# Side-chain swaps in a minibinder against a gamma-butyrobetaine hydroxylase-like domain

Target sequence: MSTLVGLRRDGAAICFTWQDGVEACLMPRALRVVCPCAHCVSEVTGRRLLDPATVPDDLGLVDMQPVGNYAYRLLFDDGHDSGIFRLELLHEMSRAADGSAS

Starting binder sequence: SKEPEAFKNIVDLGNYAQEAIEKAEAEEEGEGEPYHFDPKDVEKVEKTYNELMKEAKKYEKKSPTIKSQKKILKVLYAAYLKAAKEAMAAQ

This is the structural model for those sequences.
């Protein structure tokens, strides 16, 4: 399990730095389309309820609020604020983005 | 009010579960101190989890935050149980 050691904005992106050396900047839309909350993912079937096509390309992130030692609550400018993202998910997304070829 | 306390209690159990998972993962990788899952503690965690899930259900219609926390705690608890079962099987 890697520790988050840096968190900052860079324009519209949110940039993560992890103790294991992973670094990535993620756009709010990338986070929004994988939101794990019960509005976005069925509790019964596990299927994604959110259609990614409905999420604007220019979606913004209003705020990030720590939840315990294990997650952040993300507030998006479309009014969606029920998403609590585990650090493990954020690290997984950061690692996938860090491995992308430029 | 009982709602803020319910939220706090969910976060507290989440923190405990996360720390236990991390210690178990570190030991499995040979990086951490030995970590022991006491069956009595596991049973206590299960009881606390069940009580908090019932309490959270009372507020989830009015509180999207509680609903989201309930979902996260469910994931953390499942991972906690998996780690505990694997650790106790290796004893």
């Amino acid at each position: 399990m890697s520790t988050l050691v840096g968190l900052r904005r860079d324009g519209a992106a949110i940039c993560f730095t992890w103790q294991d050396g992973v670094e990535a900047c993620l756009m709010p839309r990338a986070l929004r389309v994988v939101c794990p909350c019960a509005h976005c993912v069925s509790e019964v079937t596990g299927r994604r309820l959110l259609d990614p096509a409905t999420v604007p390309d220019d979606l913004g992130l209003v705020d990030m609020q720590p939840v315990g030692n294990y997650a952040y609550r993300l507030l998006f400018d479309d009014g969606h604020d029920s998403g609590i993202f585990r650090l493990e998910l954020l690290h997984e997304m950061s690692r996938a983005a860090d491995g992308s070829a430029s | 009010s009982k709602e803020p306390e319910a939220f706090k209690n969910i976060v507290d159990l989440g923190n405990y579960a996360q720390e236990a998972i991390e210690k178990a993962e570190a030991e499995e990788e040979g990086e951490g101190e030995p970590y022991h899952f006491d069956p009595k503690d596991v049973e206590k965690v299960e009881k606390t989890y069940n009580e908090l899930m019932k309490e959270a259900k009372k507020y989830e219609k009015k509180s999207p935050t509680i609903k989201s926390q309930k979902k996260i705690l469910k994931v953390l608890y499942a991972a906690y149980l998996k780690a505990a079962k694997e650790a106790m099987a290796a004893q």

The target is a gamma-butyrobetaine hydroxylase-like N-terminal domain-containing protein from a Planctomycetota bacterium. Helix 1 of the 91-residue binder lies against target Gly68, Asn69 and Tyr70. Helix 3 crosses target Tyr70, Ile84 and Arg86, all in strands, and reaches the target's loops at Pro36 and Ser82.

Every structure and outcome here is computed rather than measured. Each mutant is made from the best binder so far, the incumbent, and compared with it.

## 1. Ser68 to Lys and Gln69 to Ala

Both helix 3 residues rest on target Ile84, and the serine also hydrogen-bonds to the backbone of target Ser82. For this mutant, the predicted strength of binding shrinks. No reliable bound arrangement emerges. Lysine may be hard to fit here, but this pair alone cannot assign blame.

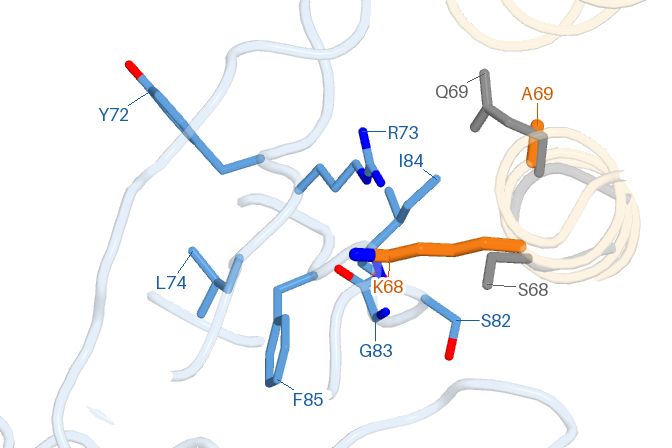
Ser68 to Lys and Gln69 to Ala, overlaid on the earlier pose near target Ser82 and Ile84, with old side chains gray, new ones orange and target residues blue. The close-ups each come from a single predicted structure, whose polar contacts are dashed; the text counts only contacts that most of the models share.

## 2. Gln69 to Ala

This time only the glutamine against target Ile84 is swapped. The short version: likely better binding, so this becomes the incumbent. Alanine only grazes that isoleucine, while binder Val11 gains contact with target Val67, and binder Pro64 with target Ser82. A smaller side chain may let the helices settle more comfortably. The result also implicates the lysine in mutant 1.

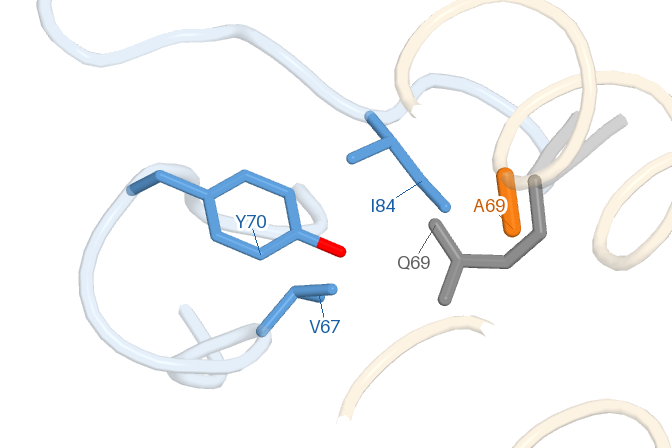
Gln69 to Ala, with target Val67, Tyr70 and Ile84.

## 3. Asn15 to Leu

In helix 1, Asn15 sits against target Gly68 and Asn69, hydrogen-bonding to the latter's backbone. Here is the call: predicted binding is far down. The binder cannot be placed with confidence. Leucine is similar in size but has no polar group, so the missing hydrogen bond is a plausible cause.

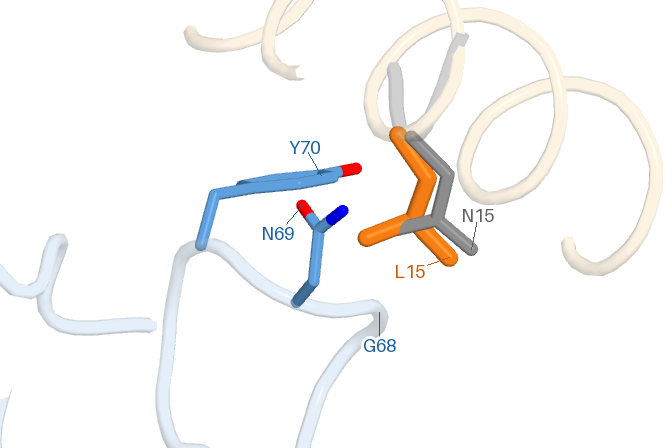
Asn15 to Leu, overlaid on the earlier pose beside target Gly68, Asn69 and Tyr70.

## 4. Asn15 to Ile and Thr65 to Gly

Binder Asn15 holds the backbone of target Asn69, while Thr65 in helix 3 brushes target Arg73, Asp81, Ser82 and Ile84. The modelled effect on binding is strongly negative. There is no dependable complex to inspect. Isoleucine cannot make the side-chain hydrogen bond and glycine tends to destabilize helices, so either could contribute.

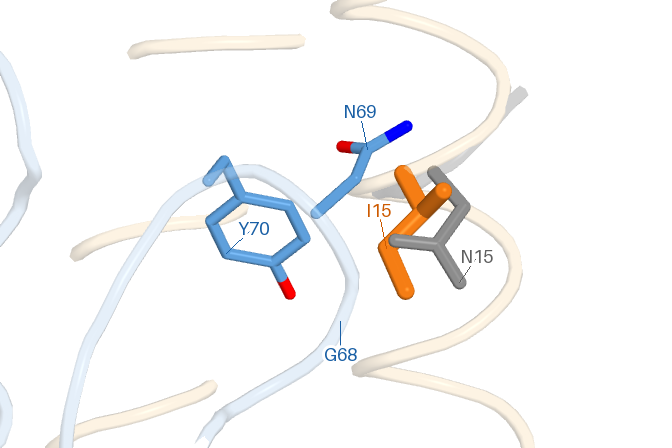
Asn15 to Ile, overlaid on the earlier pose beside target Gly68, Asn69 and Tyr70.

## 5. Glu25 to Met and Ala69 to Lys

Glu25 in helix 1 just reaches target Met1, and binder Ala69 skims target Ile84. Compared with the incumbent, these swaps produce much looser predicted binding. How the mutant sits is uncertain. A long lysine could undo the benefit of trimming position 69, though the methionine's part is unresolved.

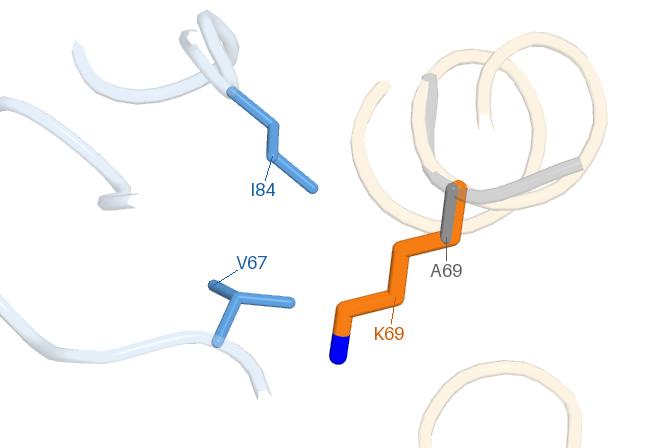
Ala69 to Lys, overlaid on the earlier pose near target Val67 and Ile84.

## 6. Ser68 to Met

Binder Ser68 bonds to the backbone of target Ser82 and touches target Ile84. For this mutant, the computed strength of binding persists, and the incumbent stays. Methionine gives up the hydrogen bond but lies against target Pro36, Cys37 and Ile84. The added nonpolar contact may roughly repay the loss.

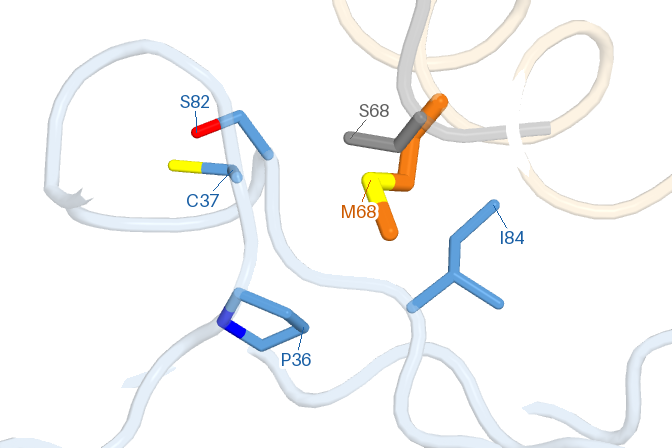
Ser68 to Met, with target Pro36, Cys37, Ser82 and Ile84.

## 7. Val75 to Glu

In the incumbent, Val75 on helix 3 makes only glancing contact with target Arg86. The short version: likely much better binding, and the swap is kept. Glutamate forms a salt bridge with that arginine. The gain probably comes from replacing a marginal hydrophobic contact with a complementary charge.

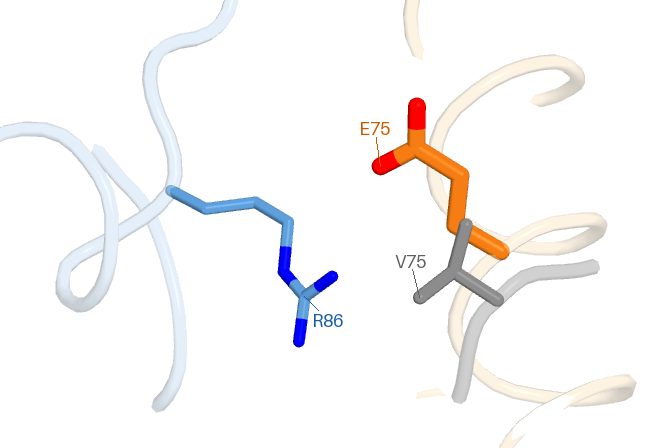
Val75 to Glu, with target Arg86.

## 8. Ala17 to Val and Ala79 to Glu

Neither Ala17 in helix 1 nor Ala79 in helix 3 consistently touches the target. Here is the call: predicted binding is up, and both swaps carry forward. Val17 stays off the interface. Glu79, one turn from binder Glu75, adds another salt bridge to target Arg86, although it also approaches the negative target Glu88. That bridge is a plausible explanation, but neither swap is tested alone.

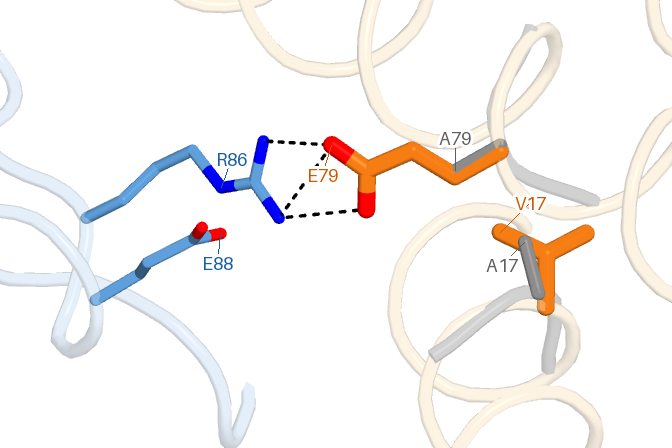
Ala79 to Glu and Ala17 to Val, with target Arg86 and Glu88.

## 9. Ser68 to Val

The serine still meets target Ile84 and bonds to the backbone of target Ser82. The expected effect on binding is strongly negative. Valine touches target Pro36, Cys37 and Ile84. Binder Phe7 gains contact with target Ile84, while binder Thr65 leaves target Arg73.

Methionine has the same partners and is tolerated without the hydrogen bond, so losing that bond cannot be the whole story. Valine's short, branched shape may fit less well or strain the helix.

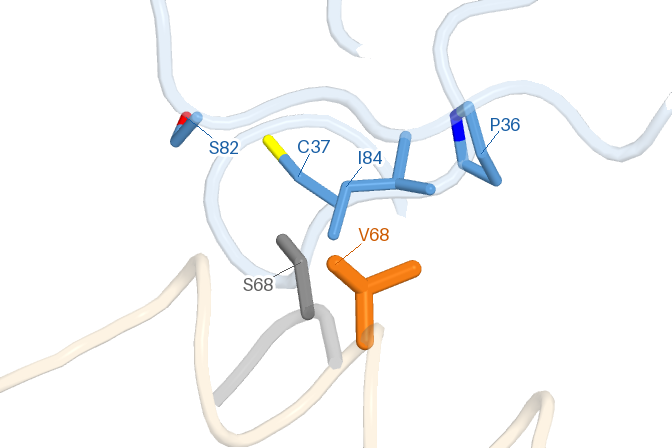
Ser68 to Val, with target Pro36, Cys37, Ser82 and Ile84.

## 10. Thr65 to Asp and Ser68 to Gln

Binder Thr65 leans on target Arg73, and binder Ser68 engages target Ser82 and Ile84. Against the incumbent, the pair produces much looser modelled binding. The binder shifts, putting Asp65 against target Tyr70 and bonding Gln68 to the backbone of target Gly68. Binder Phe7 loses target Val67, and binder Lys67 loses both target Ala38 and its salt bridge to target Glu43. The new contacts apparently fail to cover these losses, and either swap could drive the move.

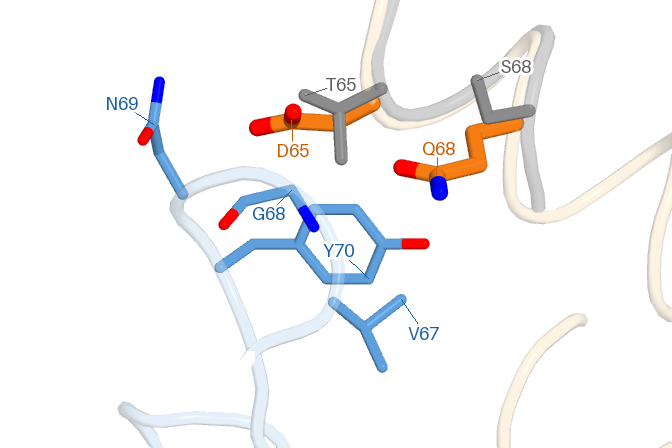
Ser68 to Gln and Thr65 to Asp, with the old binder overlaid on the new pose near target Gly68 and Tyr70.

## 11. Glu25 to Asp

Binder Glu25 has only a faint contact with target Met1. For this mutant, predicted binding strength holds steady, and the incumbent is retained. The shorter aspartate makes no lasting contact, suggesting that this peripheral position contributes little.

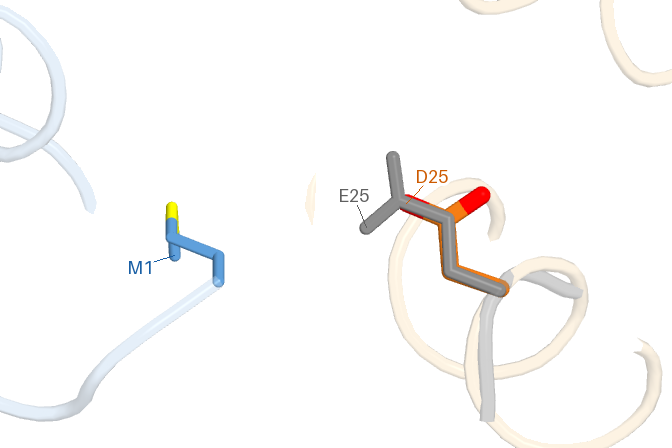
Glu25 to Asp, with target Met1.

## 12. Leu76 to Phe

Leu76 in helix 3 nestles against target Tyr70 and Arg86. The short version: likely much worse binding. Phenylalanine keeps both partners, but target Tyr70 trades contact with binder Gln18 for binder Asn15, and binder Glu79 is no longer close to target Glu88. These contacts do not clearly explain so large a drop, though the rigid ring may fit poorly.

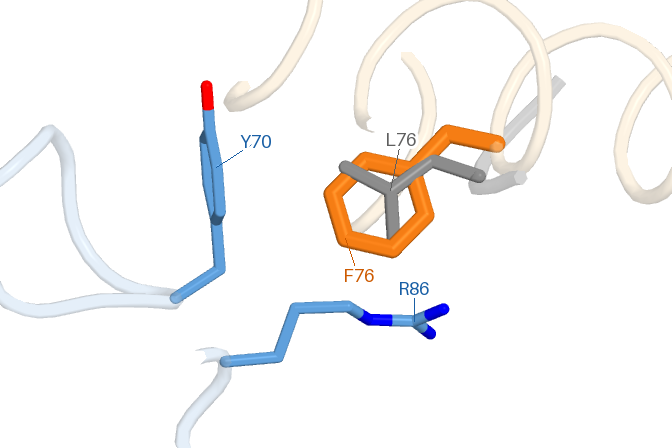
Leu76 to Phe, with target Tyr70 and Arg86.

## 13. Gly14 to Phe

Gly14 in helix 1 lies just within reach of target Tyr70. Here is the call: computed binding is sharply down. The new ring contacts target Tyr70 and Ala71, binder Gln18 hydrogen-bonds to target Arg86, and binder Glu22 meets target Met1. However, binder Ile72 loses target Tyr70, and the salt bridges from binder Lys67 and Glu75 disappear. Bulk on helix 1 seems to disturb the seating of helix 3.

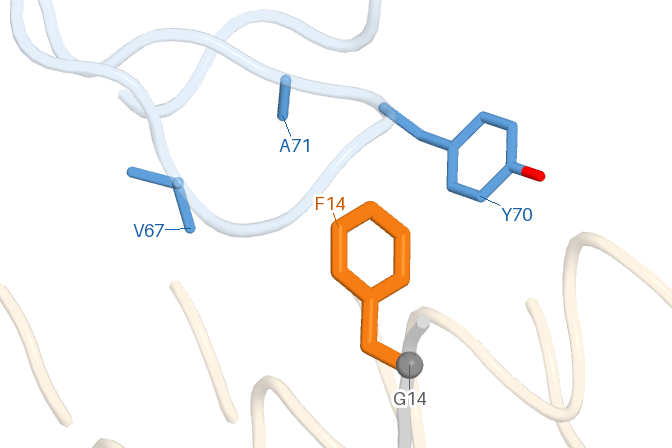
Gly14 to Phe, with target Val67, Tyr70 and Ala71.

## 14. Ser68 to Lys

Lysine now replaces the serine beside target Ser82 and Ile84 as a single swap. The predicted effect on binding is strongly negative. No trustworthy placement results, as in mutant 1. Since the similarly long methionine is tolerated, the likely problem is a charge in a partly buried spot.

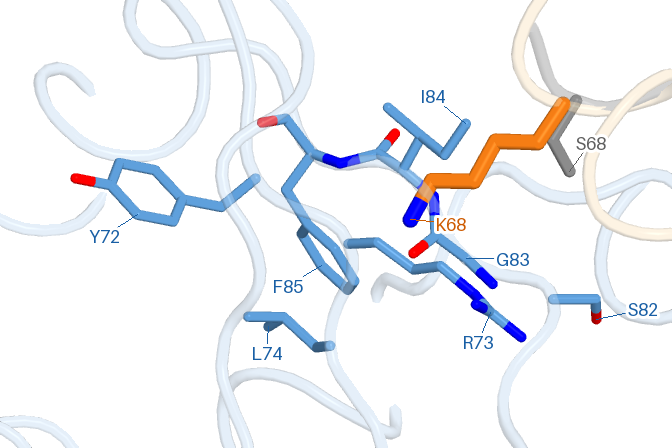
Ser68 to Lys, overlaid on the earlier pose near target Arg73, Ser82 and Ile84.

## 15. Asn15 to Asp and Leu76 to Ala

Binder Asn15 engages target Gly68 and Asn69, while binder Leu76 covers target Tyr70 and Arg86. Relative to the incumbent, these swaps are expected to produce much looser binding. Aspartate keeps the backbone hydrogen bond and adds contact with target Tyr70. Alanine leaves that tyrosine and scarcely reaches target Arg86, which gains a hydrogen bond from binder Gln18. Lost hydrophobic packing could explain the drop, as could the new charge at position 15.

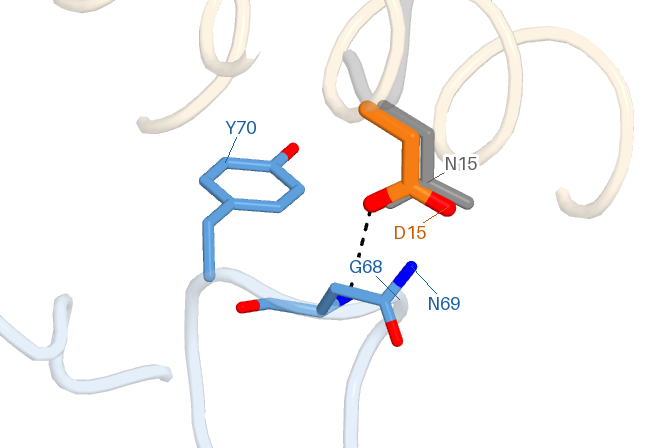
Asn15 to Asp, with target Gly68, Asn69 and Tyr70.

## 16. Glu75 to Arg

Binder Glu75 forms a salt bridge with target Arg86. For this mutant, the modelled strength of binding shrinks greatly. The bridge is gone, and the two arginines hardly meet. Together with the valine comparison, this suggests that the position rewards negative charge.

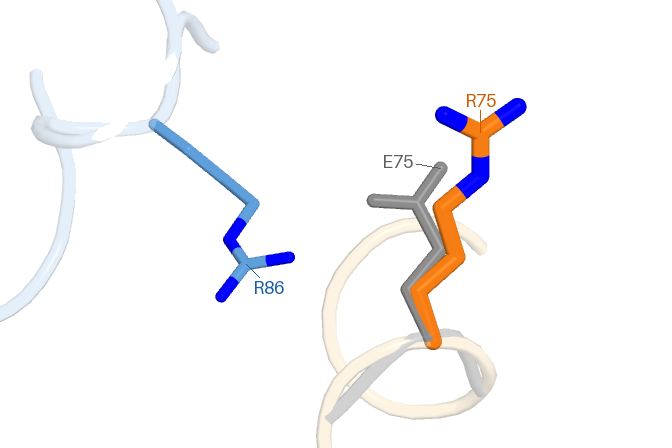
Glu75 to Arg, with target Arg86.

## 17. Leu76 to Lys

The leucine offers a nonpolar surface to target Tyr70 and Arg86. The short version: likely far worse binding. Lysine keeps the tyrosine contact and forms a salt bridge with target Glu88, but brings positive charge close to target Arg86. Repulsion and poorer packing probably outweigh the new bridge.

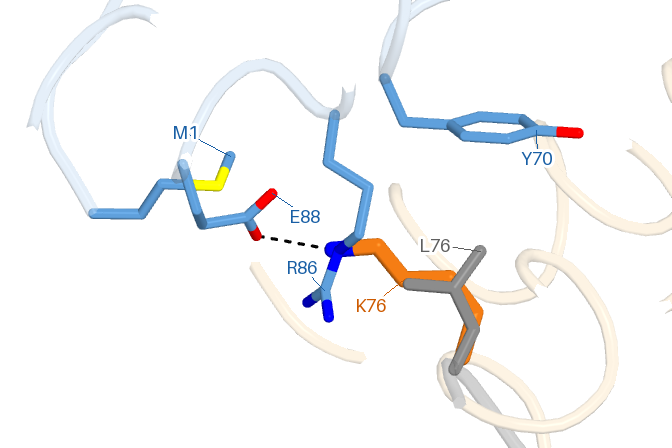
Leu76 to Lys, with target Met1, Tyr70, Arg86 and Glu88.

## What this target wants from a binder

The overall best is mutant 8, which carries Ala17 to Val, Gln69 to Ala, Val75 to Glu and Ala79 to Glu. It is predicted to bind far better than the start, with a confidently modelled interface.

Final binder sequence: SKEPEAFKNIVDLGNYVQEAIEKAEAEEEGEGEPYHFDPKDVEKVEKTYNELMKEAKKYEKKSPTIKSAKKILKELYAEYLKAAKEAMAAQ

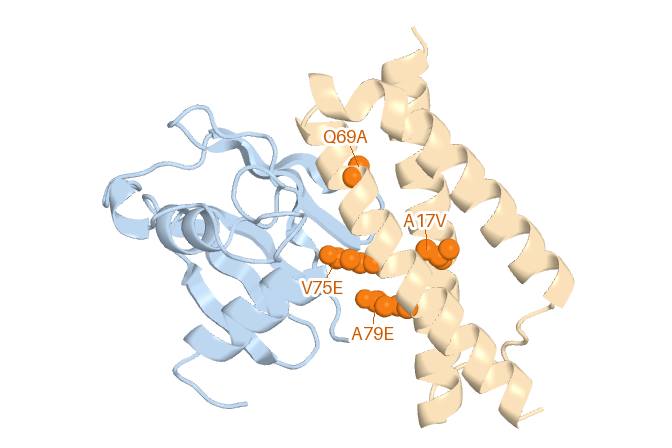
The whole final complex, with the target pale blue, the binder pale orange and side chains that differ from the start as orange spheres.

The predictions favor negative charge facing target Arg86, most clearly from binder Glu75 and probably also from Glu79. Beside these, binder Ile72 and Leu76 supply aliphatic packing against target Tyr70 and Arg86, with leucine preferred to phenylalanine or lysine at 76. At the target's loops, the favored design uses compact polar side chains that bond to backbone: binder Asn15 to target Asn69, and binder Ser68 to target Ser82. Methionine is a tolerated alternative to that serine.

They also favor keeping binder positions 14 and 69 small. The binder swaps to avoid are leucine at 15, valine or lysine at 68, and positive charge at 75 or 76. Judge any new contact by what it displaces, since added bulk on one helix can cost salt bridges on the other.